Researcher: The target is a bacterial thiol-disulfide oxidoreductase.

Target sequence: MRIGTPMPSLEGATEWLSSSAEEVLKDTEGRTVLIHFWSLSCGMCKDNLPRVAEWREKYASAGLRLIAIHMPRYPADTDVDAVREAVTLYDIRDPAAIDNEHKLRDAFQNEKGYVPAYYLFDEQHKLKSFAAGEYGTKVMEPALERLLGAPTAAQAGKNEVSTESGSDRVQSARRSGLSKL

Starting binder sequence: MRRIYVFRLRYGDFEFYVIIEEDEDGNLNVPAFSYFADDDGDFDLDDFERILRRILRRIRRRRR

Predicted complex (target, then binder):
């Protein structure tokens, strides 16, 4: 999805587990929104859910609203009762949609079917960040802090970039956590 | 030897985070990535994937 893209309509959901598209639209109006895609068969998604719960609490006062979208990868993932049980088990308190037909996946332009996947929209509902993968919450967190946190000079000035001749728009950065590079 | 690479890149208003894992056989995996911008821009997932391929090619050249 292109940065600055308006948040897609949520009307394509197969069903909502505890809310409606209309209620969610009303509750998110003028608010920063985090959309997170997960799948019942996705262990990595489940491993990230505690961090998503921390964000819900940490940024609630800043106006963050979260929406969970369950996207099946396999036929067994289309079992709505199993998804409902997992929502309870993993304490997903966000409004939760079922995307068994992949209409929301397609609306969010998740063509590769990334799970977990995270879409951060600003208060005008324009895309500010996308993250995906096993450590998707780790690489999404800096964007949340910048958009919703108290501004800090640390985020603006802590990056190092490896020197490269003939550089383009994106440069290699100094590797952290490794002793030799 | 298994290696982990963390790239934190800035280019104008765009930020990119990429975690790359190299297994003992030299295979590269991308367990996480993100992109972010302060302003609207002409940048999407296809642009990011093009950049990622460049990063992966550089790592492969050093580890043949």

Modeller: All structures and outcomes here are computed predictions, with no experimental check.

Researcher: What does Y11Q+F33V do to the starting binder?

Modeller: It is predicted to weaken binding greatly. Binder Phe33, in the third strand, rests against target Tyr114, Phe130 and Ala132, while binder Tyr11, in the first, has no lasting target contact. The variant cannot be placed reliably. Losing the Phe33 ring is the likelier cause, though the swaps come together.

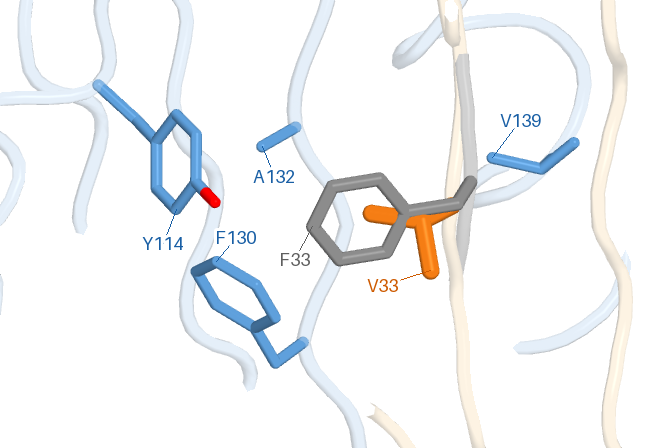
F33V beside target Tyr114, Phe130 and Ala132, with the old side chain gray, the new one orange and target residues blue. Only one of the repeated predictions is pictured each time, with dashes for its possible hydrogen bonds; the discussion ignores those that don't recur across predictions.

Researcher: And F33N alone?

Modeller: The calculation strongly disfavors it, finding no convincing bound arrangement. Asparagine could in principle keep the backbone hydrogen bond to target Ala132, but its small polar amide is probably a poor substitute for a ring among the target's aromatic side chains.

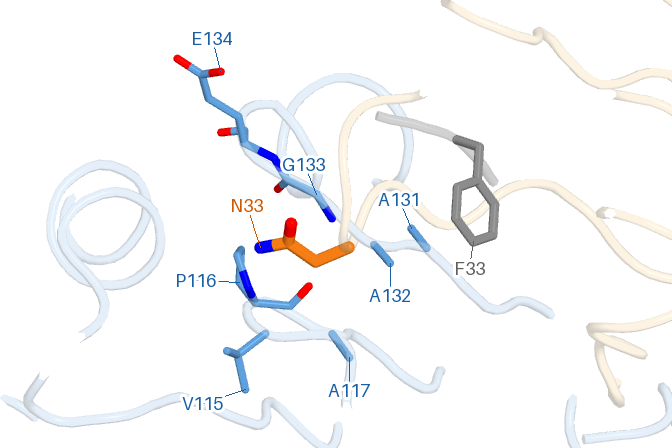
F33N overlaid on the earlier pose, near target Ala131, Ala132 and Gly133.

Researcher: How about S34V+F36W, along the same strand?

Modeller: That variant is a poorer predicted binder. Binder Val34 still touches target Ala131 and Val139, but lacks the serine hydroxyl that bonds to the Val139 backbone. Binder Trp36 keeps phenylalanine's contacts with target Ser129 and Arg146 but loses Lys128 and Ala143. The binder shifts, loosening its second strand's packing too. Either swap could be responsible.

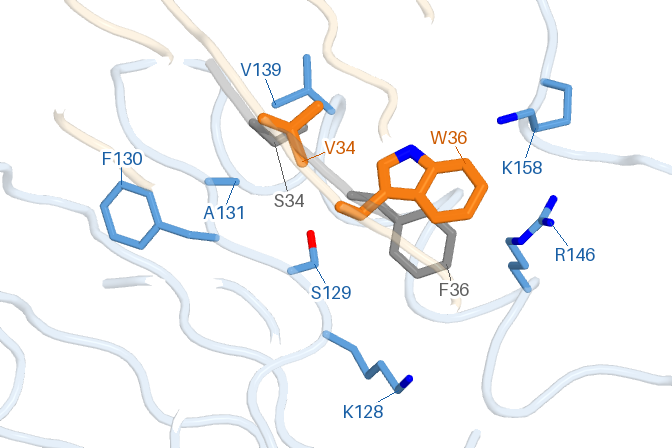
S34V+F36W among target Lys128, Ser129, Ala131, Val139 and Arg146.

Researcher: What comes of V6T+P31L?

Modeller: It is predicted to improve binding and becomes the best design so far. In the third strand, binder Leu31 lies against target Tyr135 as proline does, keeping the backbone bond to Glu134 but not to Tyr135. Binder position 6, in the first strand, only grazes the target either way. As the pose shifts, binder Ile19 reaches target Lys138 and binder Ala32 reaches target Gly133, while the binder's helix loses some contacts. Leucine may let the strand settle more comfortably, but neither swap is isolated.

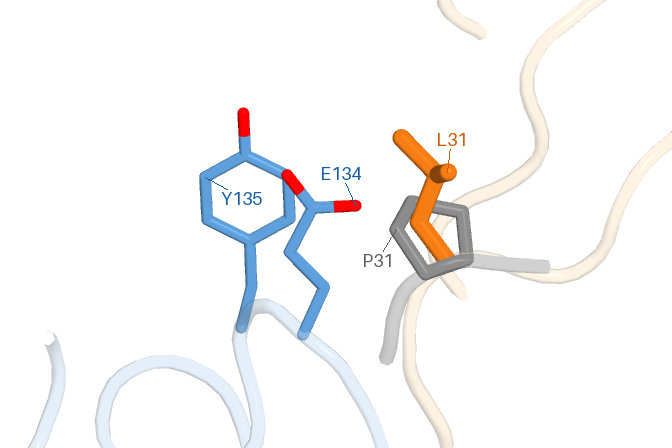
P31L beside target Glu134 and Tyr135.

Researcher: With those carried forward, what about I19F+R58N?

Modeller: A large predicted loss. In the second strand, binder Phe19 meets the same target residues as isoleucine: Tyr135, Lys138 and Val139. Binder position 58, in the helix, gives up only a faint touch on target Gln171 and Ser172. The pose moves, perhaps to accommodate the ring, but the contacts do not explain the loss.

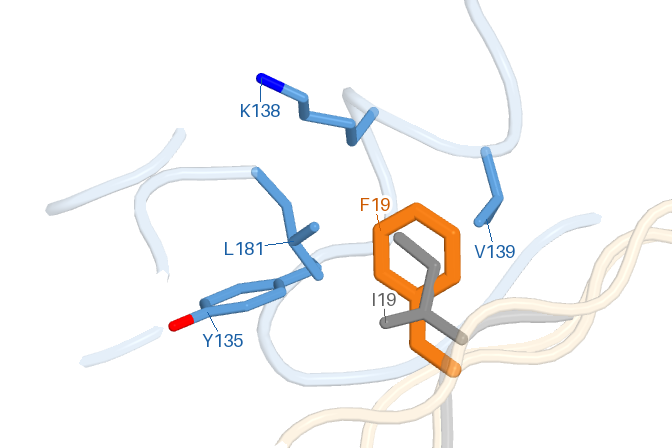
I19F with target Tyr135, Lys138 and Val139.

Researcher: How does L31Y fare?

Modeller: It is predicted to impair binding severely. Binder Leu31 leans on target Tyr135 and bonds to the backbone of target Glu134, whereas the tyrosine variant has no dependable pose. Since proline and leucine both fit, a large ring with a polar tip may be too much here.

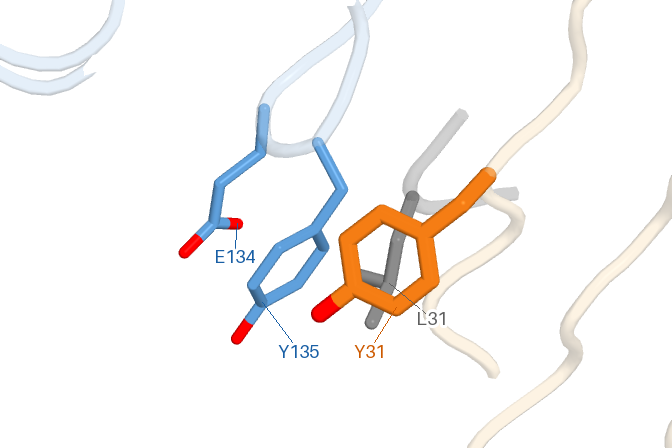
L31Y overlaid on the earlier pose, beside target Glu134 and Tyr135.

Researcher: And G41I, in the loop after the binder's third strand?

Modeller: This is a better predicted binder, so the swap is kept. Binder Gly41 only brushes target Arg2 and Ile3, while isoleucine packs against Ile3, plausibly burying more hydrophobic surface. Elsewhere, binder Leu31 gains a backbone bond to target Tyr135, and binder Leu45 regains contact with target Phe130.

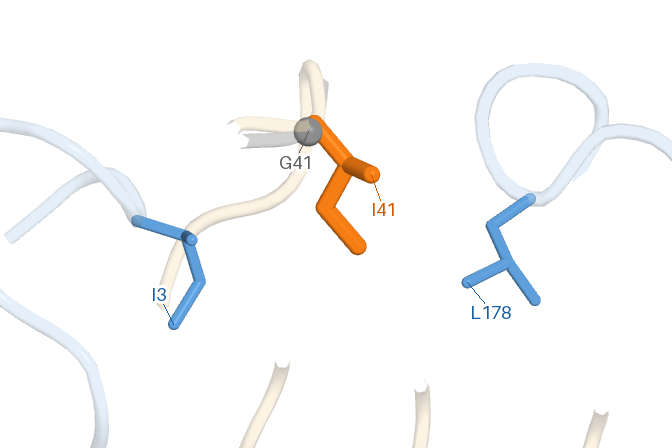
G41I with target Ile3 and Leu178.

Researcher: What does R58E do?

Modeller: Predicted binding is essentially unchanged, and the swap is not kept. The pose shifts, but neither side chain at this binder helix position holds a contact with the target, which probably explains why reversing the charge matters so little.

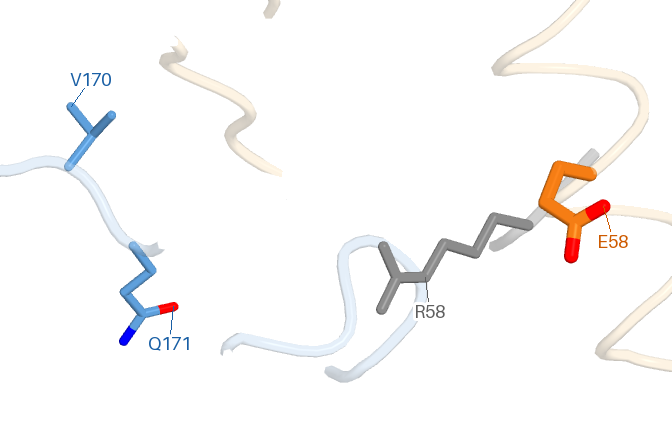
R58E near target Val170 and Gln171.

Researcher: How about A37S+D38E, where the third strand runs into the loop?

Modeller: The calculation favors the pair, and both join the best design so far. Like alanine, binder Ser37 touches target Ile3 and pairs with the backbone of target Lys128. Binder Glu38 keeps aspartate's hydrogen bond to target Lys128 and salt bridge with target Arg146. The pose shifts and the longer acid may reach more easily, but these unchanged contacts do not reveal which swap helps.

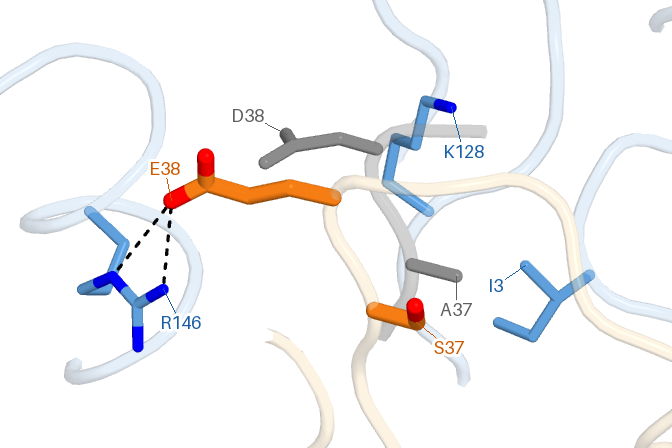
A37S+D38E with target Ile3, Lys128 and Arg146.

Researcher: What about Y11E+E21R, in the first and second strands?

Modeller: Predicted binding stays about level, so neither is carried forward. The original residues have no stable target contact, and their replacements hardly do: binder Glu11 skims target Gly177, and binder Arg21 skims target Glu134. Target Arg146 gains packing from binder Glu38 but loses a salt bridge with binder Asp13.

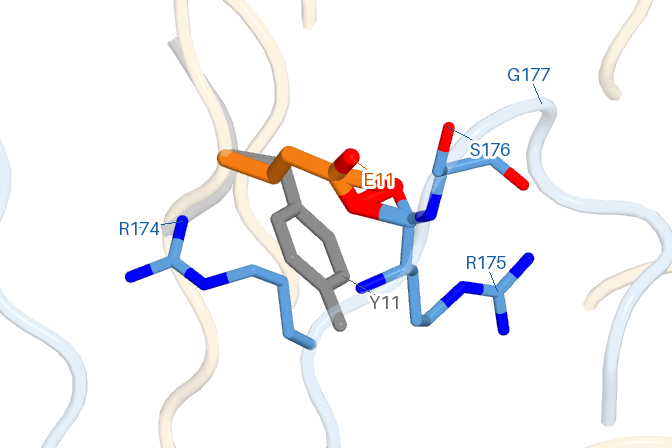
Y11E near target Arg175 and Gly177, with the old binder overlaid on the new pose.

Researcher: And E38H+E49D?

Modeller: Together they are predicted to weaken binding. Binder His38 retains the backbone hydrogen bond to target Lys128 but, lacking a negative charge, loses the salt bridge to target Arg146. In the binder's helix, the shorter Asp49 still pairs with target Lys112 but no longer bonds to target Tyr114. Either missing interaction could matter.

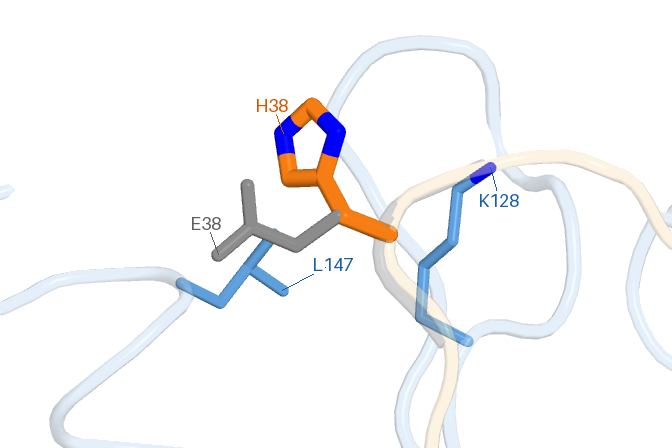
E38H near target Lys128 and Leu147, with the old binder overlaid on the new pose.

Researcher: What happens with F7Q, in the first strand?

Modeller: There is no clear predicted gain or loss, and the swap is left out. Binder Phe7 touches target Ser172, while glutamine finds no steady partner. In the shifted pose, binder Asp44 loses its salt bridge to target Arg2, and binder Arg53 approaches the similarly charged target Lys112. Neither lost contact appears essential.

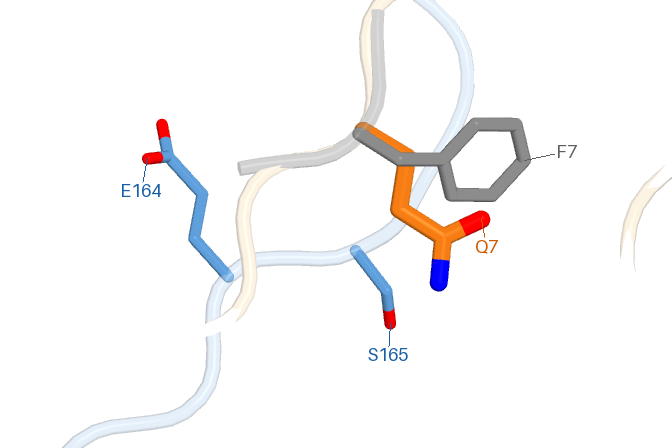
F7Q near target Glu164 and Ser165, with the old binder overlaid on the new pose.

Researcher: How does F16R+R58E come out?

Modeller: It is a far poorer predicted binder, with no trustworthy placement on the target. Neither binder Phe16, in the second strand, nor binder Arg58 has a steady target contact to lose. R58E alone is neutral in an earlier design, so suspicion falls on F16R.

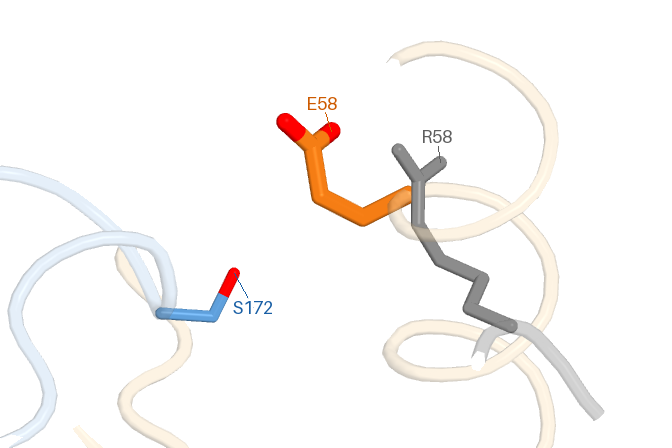
R58E overlaid on the earlier pose, near target Ser172.

Researcher: And L31M+F36L?

Modeller: The pair is heavily disfavored by the calculation, and no reliable pose emerges. Before the swaps, binder Leu31 covers target Tyr135, and binder Phe36 spans target Lys128, Ser129, Ala143 and Arg146. Flexible methionine or the missing ring could loosen the third strand, but their effects cannot be separated.

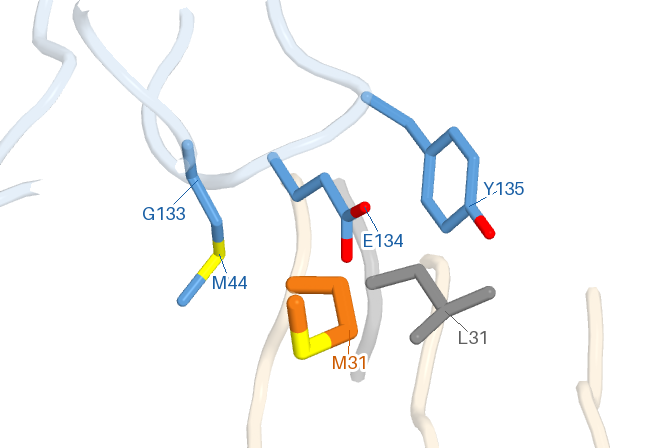
L31M with target Gly133, Glu134 and Tyr135.

Researcher: What does F16R do by itself?

Modeller: It is enough for a large predicted loss. Neither residue at binder position 16 engages the target, yet the pose moves. Binder Arg8 leaves target Pro142, and binder Asp13 and Asp40 lose salt bridges to target Arg146 and Lys126, respectively. Phenylalanine may support the binder's own fold, a job poorly suited to charged arginine.

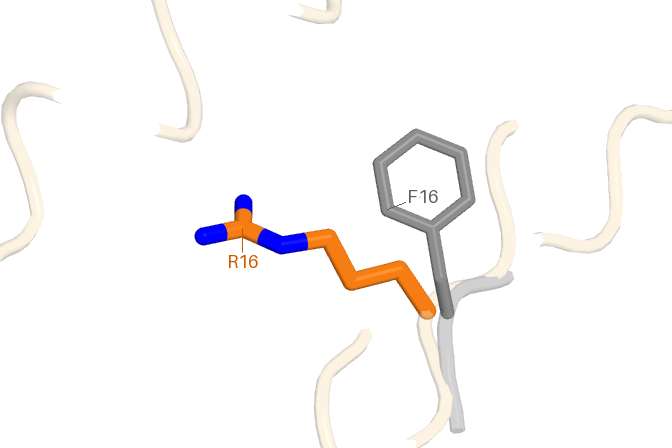
F16R with the old binder overlaid on the new pose and no target residue close enough to draw.

Researcher: How about F33Y?

Modeller: Binding is predicted to weaken sharply. Binder Tyr33 keeps the packing on target Tyr114, Phe130 and Ala132 and the backbone bond to Ala132. However, the binder shifts, losing those same Asp13 and Asp40 salt bridges and the backbone bond from its Phe43 to target Ile3. Accommodating the extra hydroxyl may displace distant parts of the interface.

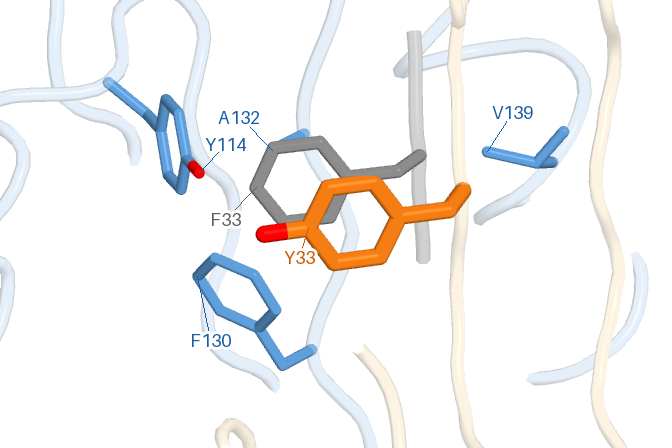
F33Y among target Tyr114, Phe130, Ala132 and Val139.

Researcher: What comes of F7W+F43P?

Modeller: The calculation strongly disfavors it. Binder Trp7 touches target Ser165 instead of Ser172. In the binder's loop, Pro43 packs against target Ile3 but loses phenylalanine's backbone bond to it, and binder Ile41 also leaves that residue as the pose shifts. Proline restricts the backbone and has no amide hydrogen to donate, making it a plausible culprit, though F7W may contribute.

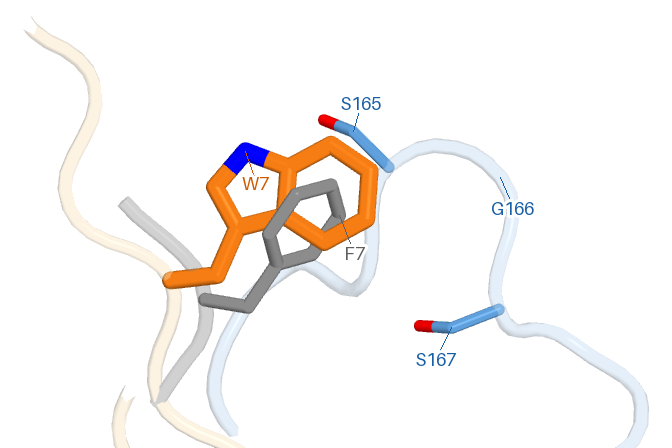
F7W near target Ser165, Gly166 and Ser167, with the old binder overlaid on the new pose.

Researcher: And F33I?

Modeller: That is a much poorer predicted binder. Binder Ile33 retains phenylalanine's partners, but the pose changes: binder Arg8 and Tyr17 leave target Pro142, and binder Ile19 leaves target Lys138. Hydrophobicity alone seems insufficient. Taken with valine, asparagine and tyrosine, this suggests that the site prefers a flat ring without a polar tip.

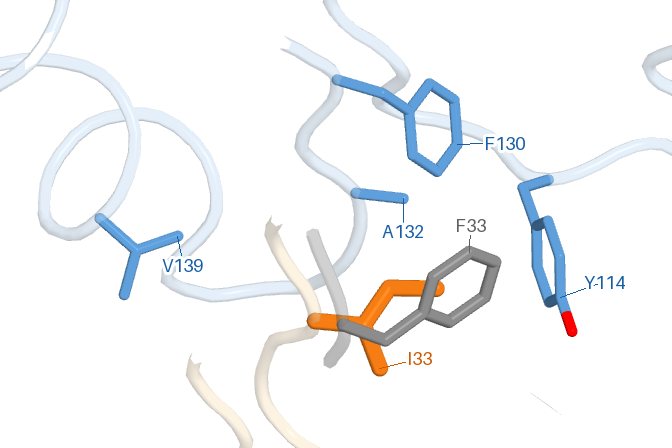
F33I among target Tyr114, Phe130, Ala132 and Val139.

Researcher: Which design is best overall?

Modeller: The one carrying V6T+P31L+A37S+D38E+G41I. It is a far better predicted binder than the start, with a confidently modelled interface.

Final sequence: MRRIYTFRLRYGDFEFYVIIEEDEDGNLNVLAFSYFSEDDIDFDLDDFERILRRILRRIRRRRR

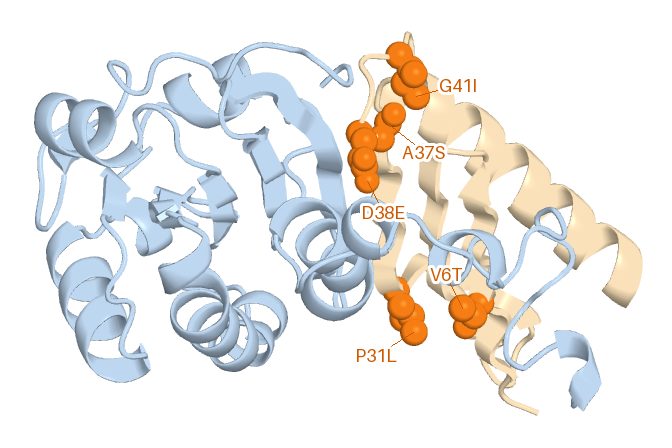
The final complex, with the target pale blue, the binder pale orange and side chains that differ from the start as orange spheres.

Researcher: What does this target want from a binder?

Modeller: The predictions favor a strand, binder residues 31 to 37, that pairs with the target backbone from Lys128 to Glu134. Its clearest preference is phenylalanine at 33, against target Tyr114 and Phe130. Leucine suits binder position 31, and a small hydroxyl at 34 and phenylalanine at 36 look worth keeping, although that evidence comes largely from paired swaps.

Around the strand, the favored design places hydrophobic binder Ile41 and aromatic Tyr35 on target Ile3, and binder Tyr17 and Ile19 on the target helix around Val139. Acids at binder positions 38 and 49, both glutamate, meet target Arg146 and Lys112. Binder position 43 supplies a backbone bond to target Ile3.

The predictions argue against replacing binder Phe33 even with similar residues, against tyrosine at 31 and, less certainly, against phenylalanine at 19 or proline at 43. They tolerate glutamine at binder position 7 and glutamate at 58, but favor keeping Phe16, which may hold the binder in shape despite having no steady contact with the target.